# Single-residue variants of a minibinder against an AMP-binding enzyme C-terminal domain-containing protein

The target was a bacterial AMP-binding enzyme C-terminal domain-containing protein.

Target sequence: MEVKDRLKDLIKSGGEWISSVDLENALMGHPKVKEAAVVAIPHPKWQERPLAVVVPRGEAPSPEELNAHLLQAGFAKWQLPDAYVFVAEIPRTSAGKFLKRALREQYKDYYGGA

Starting binder sequence: HHHLSPEEEAEVKAENARIDKQIQALQEMLRKQMNKEEKETLMDFVYLGFKVVDTPDRLLKRRIFREFEEEQKKIPPKYKKDAQRLRELIGRLQ

A model of the two together, with the target as the first chain:
């Protein structure tokens, strides 16, 4: 089984790589998370940083709960999303995949741009 | 600090940019020598250092600073002077 992230699924931050797919899989393991999309957002200090867009399952978890969950899953502190945005739904392509390009465009200035 | 003129703001931004470049250069030099675990410790250390600077809430800043110092202790003795230099550079950011 190939476990290789595609280039568009990698986030280059501070000269190192973060897997958006690994973060998404870990986030969706949380009982309060229905869906999660992680996108690379321009950042003035780090080139890119992860932003998590989360559809909650019922009551939304706090960002602190999700950070603790990711740390327990083995992520380093520098790999965690800098922000969580809670939404009712995540846009999708006609093939049913998350439309991450739309999310990157929508939130491109969230960290003050590049 | 107090309200700055546009010229003073530009000077602060330029000095911060010079310091950021020194931080990045030192990080890159260190990463070339380090294994995976050491790189992750270095990245956490630098990330937490910037987070201390960027956190205005005094109580939260103090908590992050303690994490930053604990992360510094995990840096191997071989790199102790370099870590202290990184800490000094980060501390000069405004």
């Amino acid at each position: 089984m190939e476990v290789k992230d595609r280039l568009k699924d990698l986030i280059k931050s501070g000269g190192e790589w973060i897997s958006s797919v690994d973060l998404e899989n870990a986030l969706m393991g949380h009982p309060k998370v229905k869906e999660a999309a992680v996108v690379a957002i321009p950042h003035p200090k780090w080139q890119e940083r992860p932003l998590a867009v989360v559809v909650p399952r019922g009551e939304a978890p706090s960002p602190e709960e999700l950070n603790a969950h990711l740390l327990q899953a083995g992520f380093a502190k520098w790999q965690l999303p800098d922000a969580y945005v809670f939404v009712a739904e995540i846009p999708r392509t006609s093939a049913g995949k998350f439309l991450k390009r739309a999310l990157r465009e929508q939130y491109k200035d969230y960290y003050g741009g590049a | 600090h107090h309200h700055l003129s546009p010229e003073e703001e530009a000077e602060v931004k330029a000095e911060n940019a010079r310091i950021d470049k020194q931080i990045q250069a030192l990080q890159e030099m260190l990463r070339k020598q380090m294994n995976k675990e050491e790189k992750e410790t270095l990245m956490d250390f630098v990330y937490l250092g910037f987070k201390v600077v960027d956190t205005p809430d005094r109580l939260l800043k103090r908590r992050i600073f303690r994490e930053f110092e604990e992360e510094q202790k995990k840096i191997p003795p071989k790199y102790k002077k370099d870590a202290q230099r990184l800490r000094e550079l980060i501390g000069r950011l405004q």

All structures and changes in binding described here were predicted by a computational model, and none was measured.

## Round 1: L48D

The edit L48D, in helix 2 of the binder, produced weaker predicted binding than the starting design. L48 had only grazed target K77, and with aspartate in its place the binder could not be positioned on the target with confidence. So marginal a contact hardly explained the loss; exchanging a hydrophobic, helix-favoring residue for a charged one may instead have unsettled the binder's fold. The starting design remained the reference, the best design so far and the basis for the next edit.

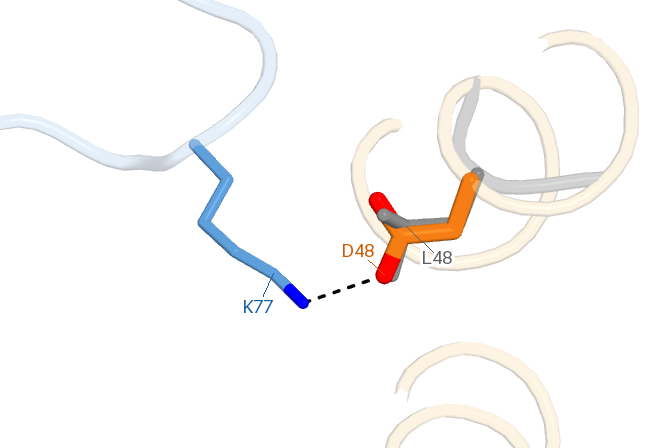
Binder edit L48D beside target K77, with the old side chain in gray, the new one in orange and the target in blue. The close-ups each come from a single predicted structure, whose polar contacts are dashed; the text counts only contacts that most of the models share.

## Round 2: Q33E

With Q33E, the binder was predicted to bind about as well as the reference. Neither glutamine nor glutamate at this helix 1 position made a lasting contact with the target. The two are similar in size, and the added negative charge apparently mattered little here. The edit was not carried forward.

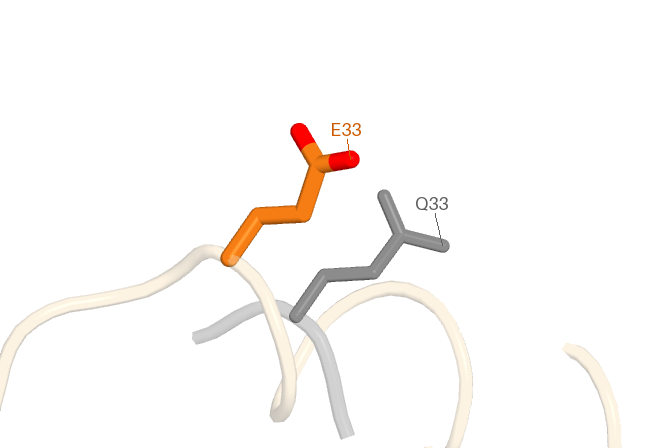
Binder edit Q33E, with no target residue near enough to be drawn.

## Round 3: E40I

Per the model, E40I probably enhanced recognition of the target. In helix 2, E40 had brushed target W78 and Q79, whereas I40 lay in equally light contact with target A76 and W78. The contacts therefore did not clearly explain the gain, although a nonpolar side chain may suit the neighborhood of a methyl group and an indole ring better than a carboxylate, which is costly to shield from water. The E40I variant became the reference.

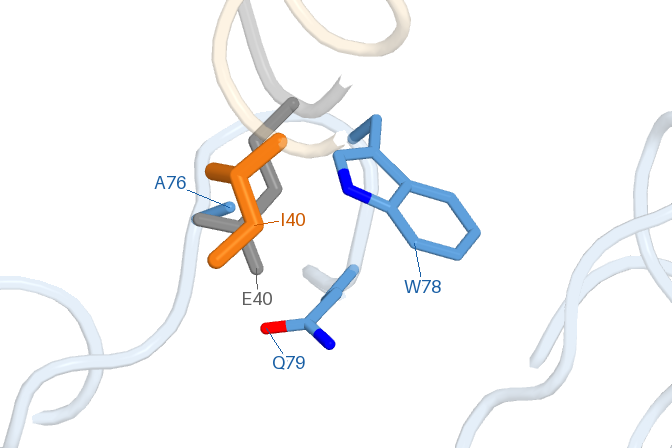
Binder edit E40I with target A76, W78 and Q79.

## Round 4: L93G

The L93G variant's predicted engagement with the target weakened relative to the reference. Position 93, in a loop at the binder's C-terminal end, held no persistent target contact in either design. Binder V46 gained packing against target W46, which offered no explanation for a loss. Glycine removes the hydrophobic side chain and frees the backbone, so the cost may have arisen within the binder. L93 was retained.

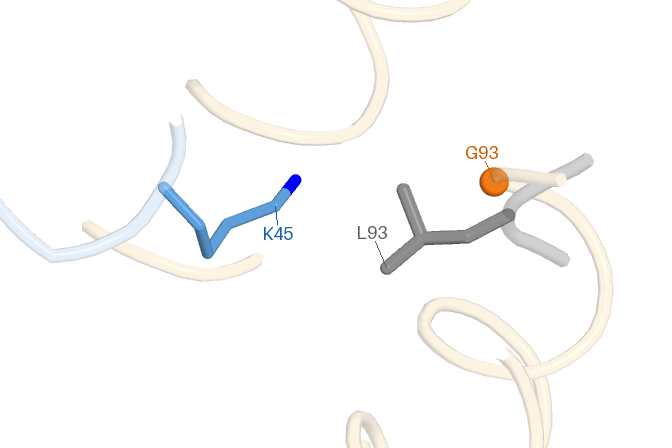
Binder edit L93G with target K45.

## Round 5: Q24H

Q24H produced tighter predicted binding. Neither residue at this helix 1 position touched the target consistently, but the interface changed elsewhere. Binder R31 came to rest against target G15 and hydrogen-bonded to its backbone, while binder K39 formed a salt bridge with target E16. The benefit thus seemed indirect, perhaps reflecting a small shift in how the binder sat. Q24H joined E40I in the reference.

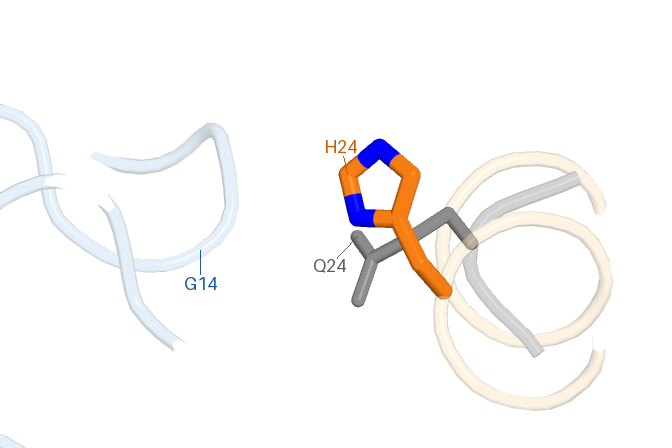
Binder edit Q24H with target G14.

## Round 6: I40T

I40T made the binder bind the target less well in the model. Like isoleucine, threonine only skimmed target A76 and W78, but the salt bridge from binder K39 to target E16 disappeared, as did the packing of binder M43 against target G14. Threonine keeps the branched shape of isoleucine while being smaller and more polar. Together with round 3, this suggested that hydrophobic character was what helped at this helix 2 position. I40 stayed in the reference.

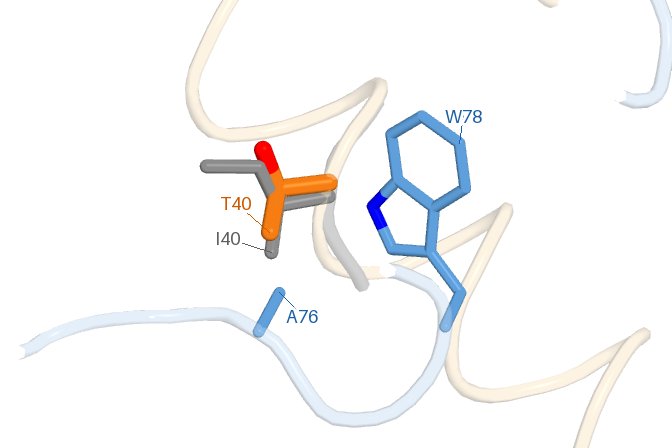
Binder edit I40T beside target A76 and W78.

## Round 7: R31K

According to the model, R31K probably impaired recognition of the target. From helix 1, R31 had lain against target G15 and E16, with a hydrogen bond to the G15 backbone and a salt bridge to E16. Lysine preserved the packing and salt bridge with E16, but left G15 and bonded to the backbone of target G14. Binder K39 also lost its bridge to target E16, and binder M43 its contact with G14.

Positive charge alone thus appeared insufficient. The broad guanidinium group of arginine may be better able to engage a carboxylate and a neighboring backbone at once. R31 was kept.

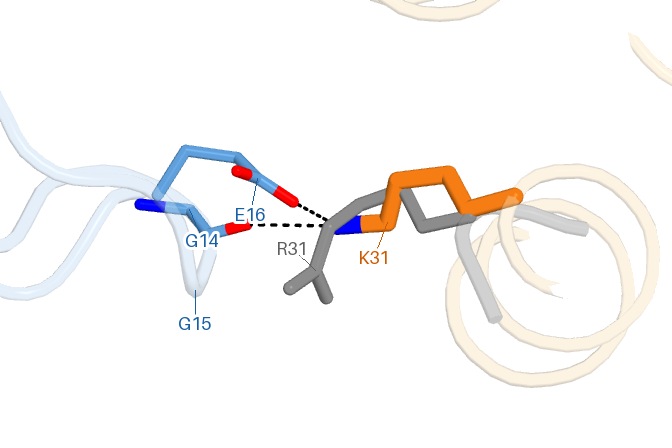
Binder edit R31K with target G14, G15 and E16.

## Round 8: F50H

In the prediction, the F50H variant's engagement with the target likely faded. Both rings, projecting from helix 2, rested against target K45 and W46. With histidine, however, the salt bridges from binder D54 to target K45 and from binder K39 to target E16 were lost, along with the contact between binder M43 and target G14. The smaller, more polar imidazole was plausibly a poorer partner for tryptophan and the aliphatic stem of lysine. The reference was unchanged.

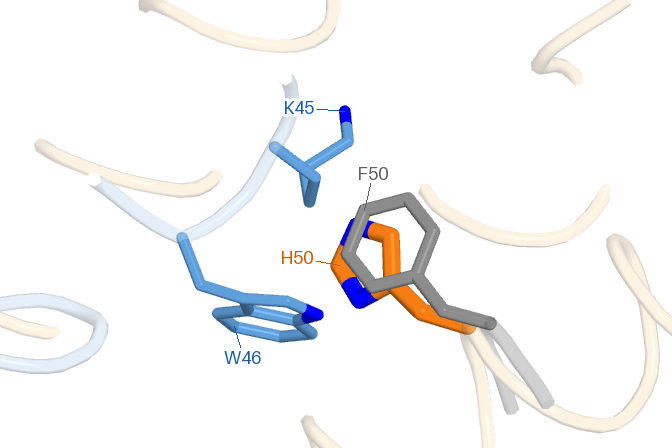
Binder edit F50H beside target K45 and W46.

## Round 9: Q27M

What Q27M produced was stronger computed binding. Q27, in helix 1, had scarcely reached target W46, whereas methionine packed against it. Binder M43 also gained contact with W46, although a salt bridge between binder E71 and target K77 was lost. Replacing a polar amide with a flexible, nonpolar thioether probably gave the indole a more complete hydrophobic surround, enough to outweigh the missing ion pair. Q27M was added to the reference.

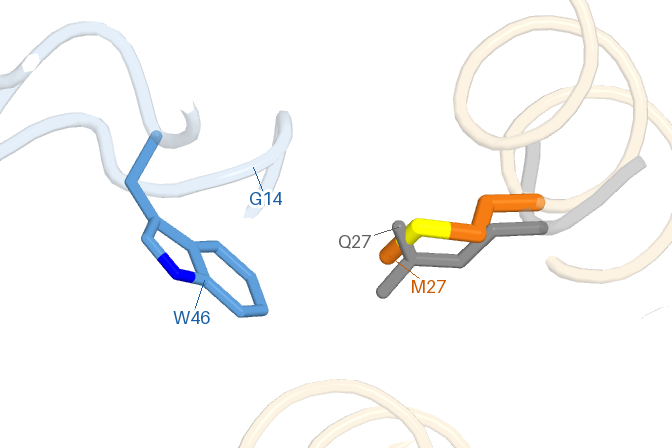
Binder edit Q27M with target G14 and W46.

## Round 10: K39N

With K39N, the binder was predicted to bind far worse than the reference. K39, in helix 2, had formed a salt bridge with target E16, and the asparagine variant yielded no reliable binding arrangement. A short, neutral amide cannot replace that ion pair, which may have contributed. Without a dependable structure, however, the large loss could not be assigned to the bridge alone. K39 was retained.

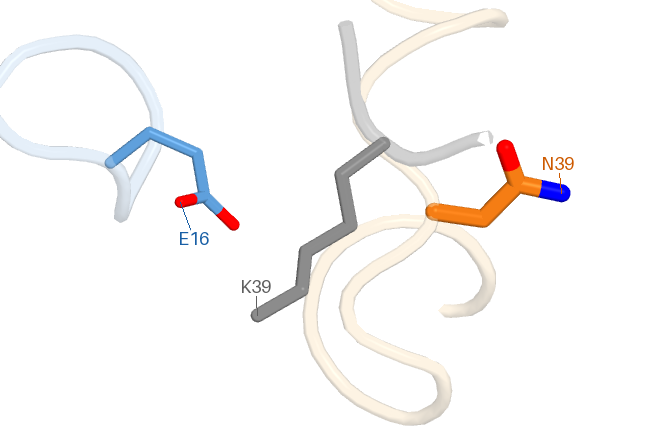
Binder edit K39N beside target E16.

## Round 11: R31F

Per the model, R31F impaired recognition of the target severely. Phenylalanine still leaned on target E16, but lacked both the salt bridge and the contacts with target G15 that arginine had made. Binder M27 also parted from target W46, and binder M43 from target G14. Arginine, lysine and phenylalanine thus fared in an order consistent with a site that favors both positive charge and hydrogen-bond donors, neither of which a phenyl ring supplies. The reference kept R31.

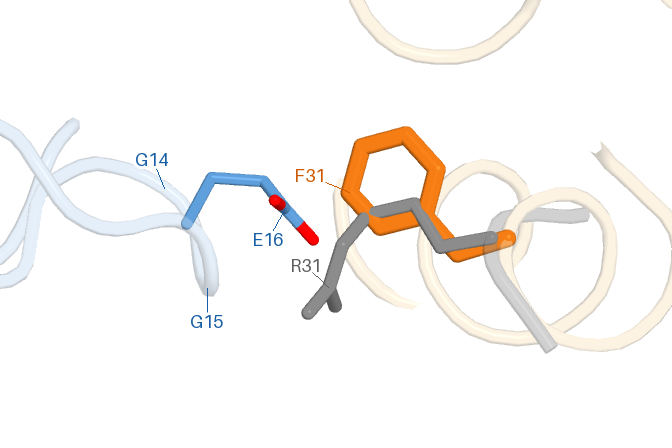
Binder edit R31F with target G14, G15 and E16.

## Round 12: D20T

The D20T variant's modelled engagement with the target intensified. D20, in helix 1, had made only glancing contact with target K45 despite their opposite charges, whereas threonine packed against it. Binder H24 gained packing with target W46, and binder R31 left target G15 to hydrogen-bond with the backbone of G14.

The methyl group of threonine may have suited the lysine's hydrocarbon stem and helped seat helix 1. The gain came despite loss of the bridge from binder K39 to target E16, suggesting that this ion pair was not itself essential. D20T was carried forward with E40I, Q24H and Q27M.

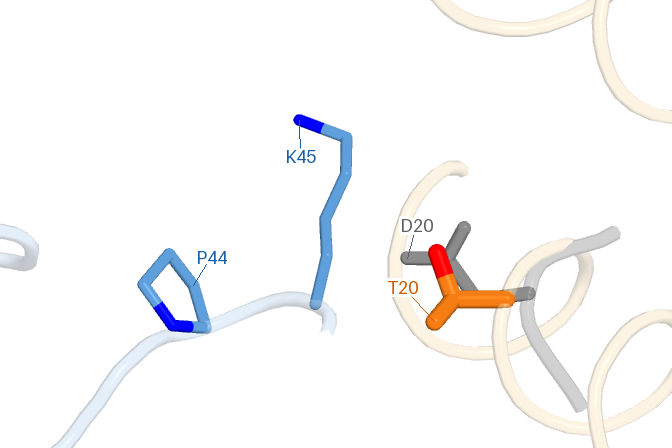
Binder edit D20T beside target P44 and K45.

## Round 13: D44Y

D44Y resulted in weaker predicted binding. From helix 2, D44 had touched target K77 and hydrogen-bonded to the backbone of K77 and W78, both in a target helix. Tyrosine packed against both residues but made neither bond. Binder I40 settled against target A76, while binder Y47 lost contact with target K77. A short carboxylate is well suited to accepting hydrogen bonds from exposed backbone amides, and the extra nonpolar contact apparently did not compensate. D44 was kept.

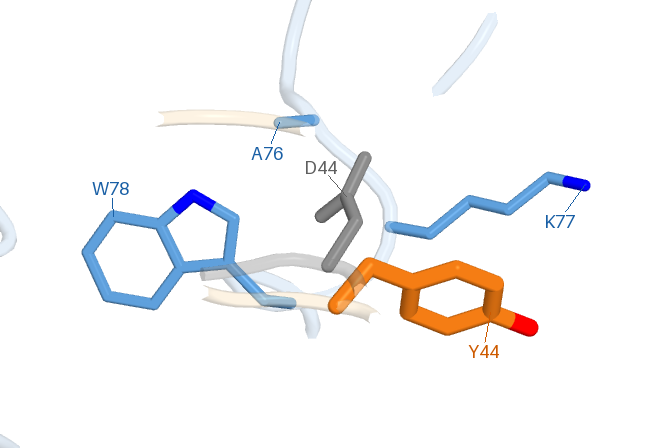
Binder edit D44Y with target A76, K77 and W78.

## Round 14: K36I

K36I left the binder's predicted binding about the same. Neither lysine nor isoleucine at this helix 2 position maintained contact with the target. The added hydrophobic surface had no target partner, which probably explained the lack of benefit. The edit was not adopted.

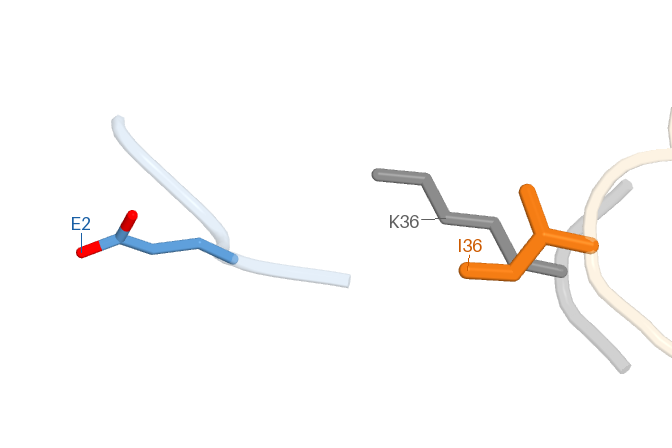
Binder edit K36I with target E2.

## Round 15: V46L

The model indicated that V46L probably impaired recognition of the target. Both side chains reached from helix 2 to target W46, but with leucine present, binder H24 and M27 no longer packed against that tryptophan. M27 moved onto target G14, and binder R31 switched its backbone hydrogen bond from target G14 to G15. The longer side chain may have crowded the space around W46 and displaced helix 1. Binder V46 remained in the reference.

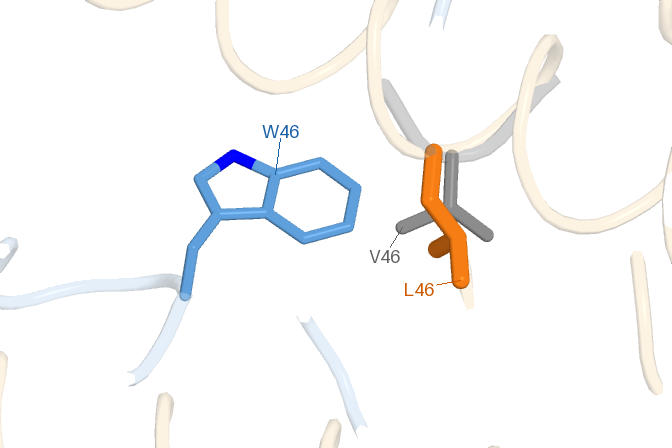
Binder edit V46L beside target W46.

## Round 16: H24Y

The H24Y variant's engagement with the target was predicted to weaken. In the reference, H24 by now lay against target G14 and W46 and hydrogen-bonded to the backbone of target K45. Tyrosine kept that bond and added one to the W46 backbone, but its packing shifted from W46 to K45. Binder M27 also lost contact with W46, while binder E71 regained its salt bridge to target K77.

As in round 15, a larger residue seemed to disturb the packing around the tryptophan, and the new polar contacts did not make up for it. H24 was retained.

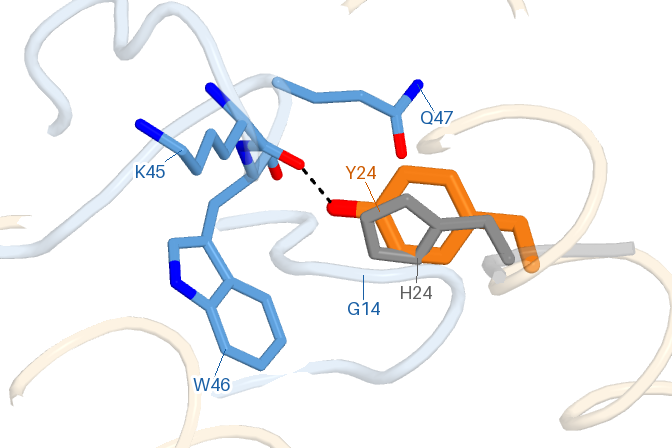
Binder edit H24Y with target G14, K45, W46 and Q47.

## Round 17: K36R

K36R produced essentially unaltered binding in the model. Arginine preserved the positive charge and, like lysine, found no stable partner on the target. The salt bridge between binder E71 and target K77 reappeared without evident benefit, suggesting that it contributed little. The reference kept K36.

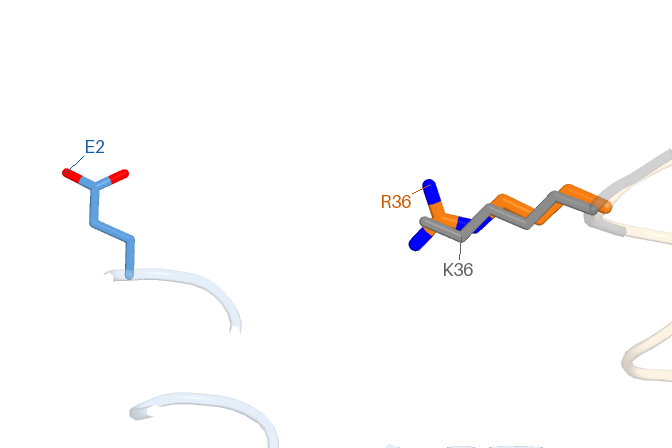
Binder edit K36R with target E2.

## Round 18: M43Y

Per the model, M43Y probably left recognition of the target intact. M43, in helix 2, had nestled against target E16, W46 and W78. Tyrosine maintained these contacts and also reached target G14, hydrogen-bonding to its backbone. Binder R31 regained contact with target G15, and binder K39 its bridge to E16. The site appeared to have room for an aromatic ring, though the cost of burying a hydroxyl may have offset the added interactions. The edit was not carried forward.

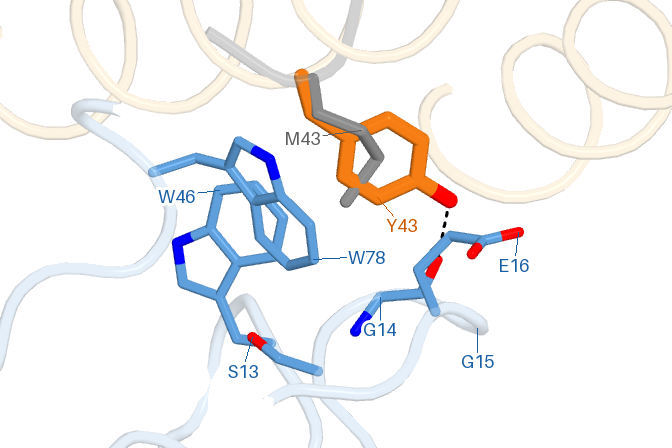
Binder edit M43Y among target S13, G14, G15, E16, W46 and W78.

## Round 19: K36Q

The K36Q variant's predicted engagement with the target remained steady. Glutamine, like lysine, made no sustained target contact. Charged, nonpolar and neutral polar residues had all behaved alike at position 36, as expected of a site outside the interface. The reference was unchanged.

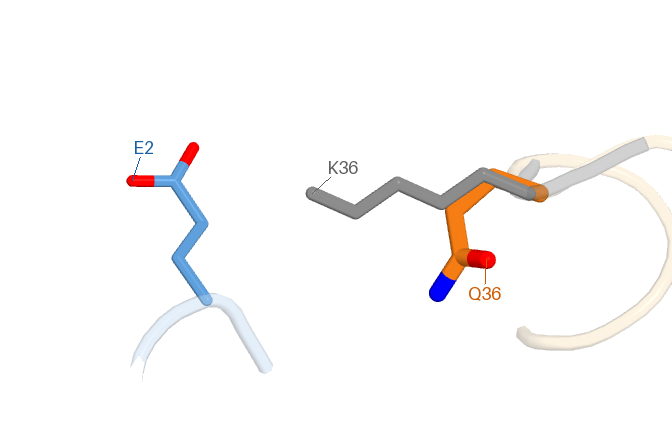
Binder edit K36Q with target E2.

## D20T+Q24H+Q27M+E40I

The best design overall was D20T+Q24H+Q27M+E40I, the reference since round 12. It was predicted to bind far better than the starting design, and its interface was modelled with confidence.

Final binder sequence: HHHLSPEEEAEVKAENARITKQIHALMEMLRKQMNKEEKITLMDFVYLGFKVVDTPDRLLKRRIFREFEEEQKKIPPKYKKDAQRLRELIGRLQ

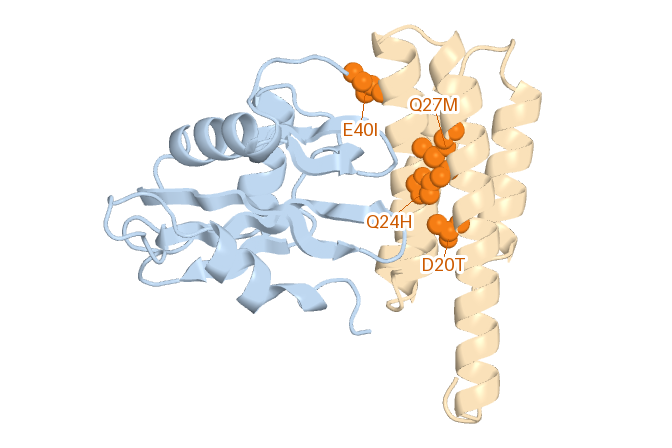
The whole final complex, with the target in pale blue, the binder in pale orange and the side chains changed by D20T+Q24H+Q27M+E40I as orange spheres.

## What the predictions favored against this target

The predictions favored a close-fitting, largely nonpolar enclosure for target W46, formed by binder H24 and M27 in helix 1 and M43, V46, Y47 and F50 in helix 2. Methionine was preferred to glutamine at 27, and phenylalanine to histidine at 50. Size also seemed to matter: histidine at 24 and valine at 46 outperformed larger replacements, whereas position 43 accepted methionine or tyrosine. Nearby, threonine at 20 suited target K45, and hydrophobic isoleucine at 40 suited target A76 and W78.

Among polar residues, the model favored arginine at binder position 31 for target E16 and the adjacent glycine backbone, and aspartate at 44 for the backbone of target K77 and W78. Lysine was strongly preferred to asparagine at 39, although its salt bridge was absent from the best design. Binder Y47 also contacted target R49, K77 and W78, and binder D54 and E67 formed salt bridges with target K45 and K77, respectively, but these positions were not varied.

The predictions argued against exchanging R31 or D44 for aromatic residues, and against added bulk that pulled helix 1 side chains off target W46. They also disfavored aspartate in place of binder L48 and glycine in place of binder L93, which lay against target K45 in the best design; both leucines may support the fold. The edits tried at binder positions 33 and 36 offered no predicted advantage.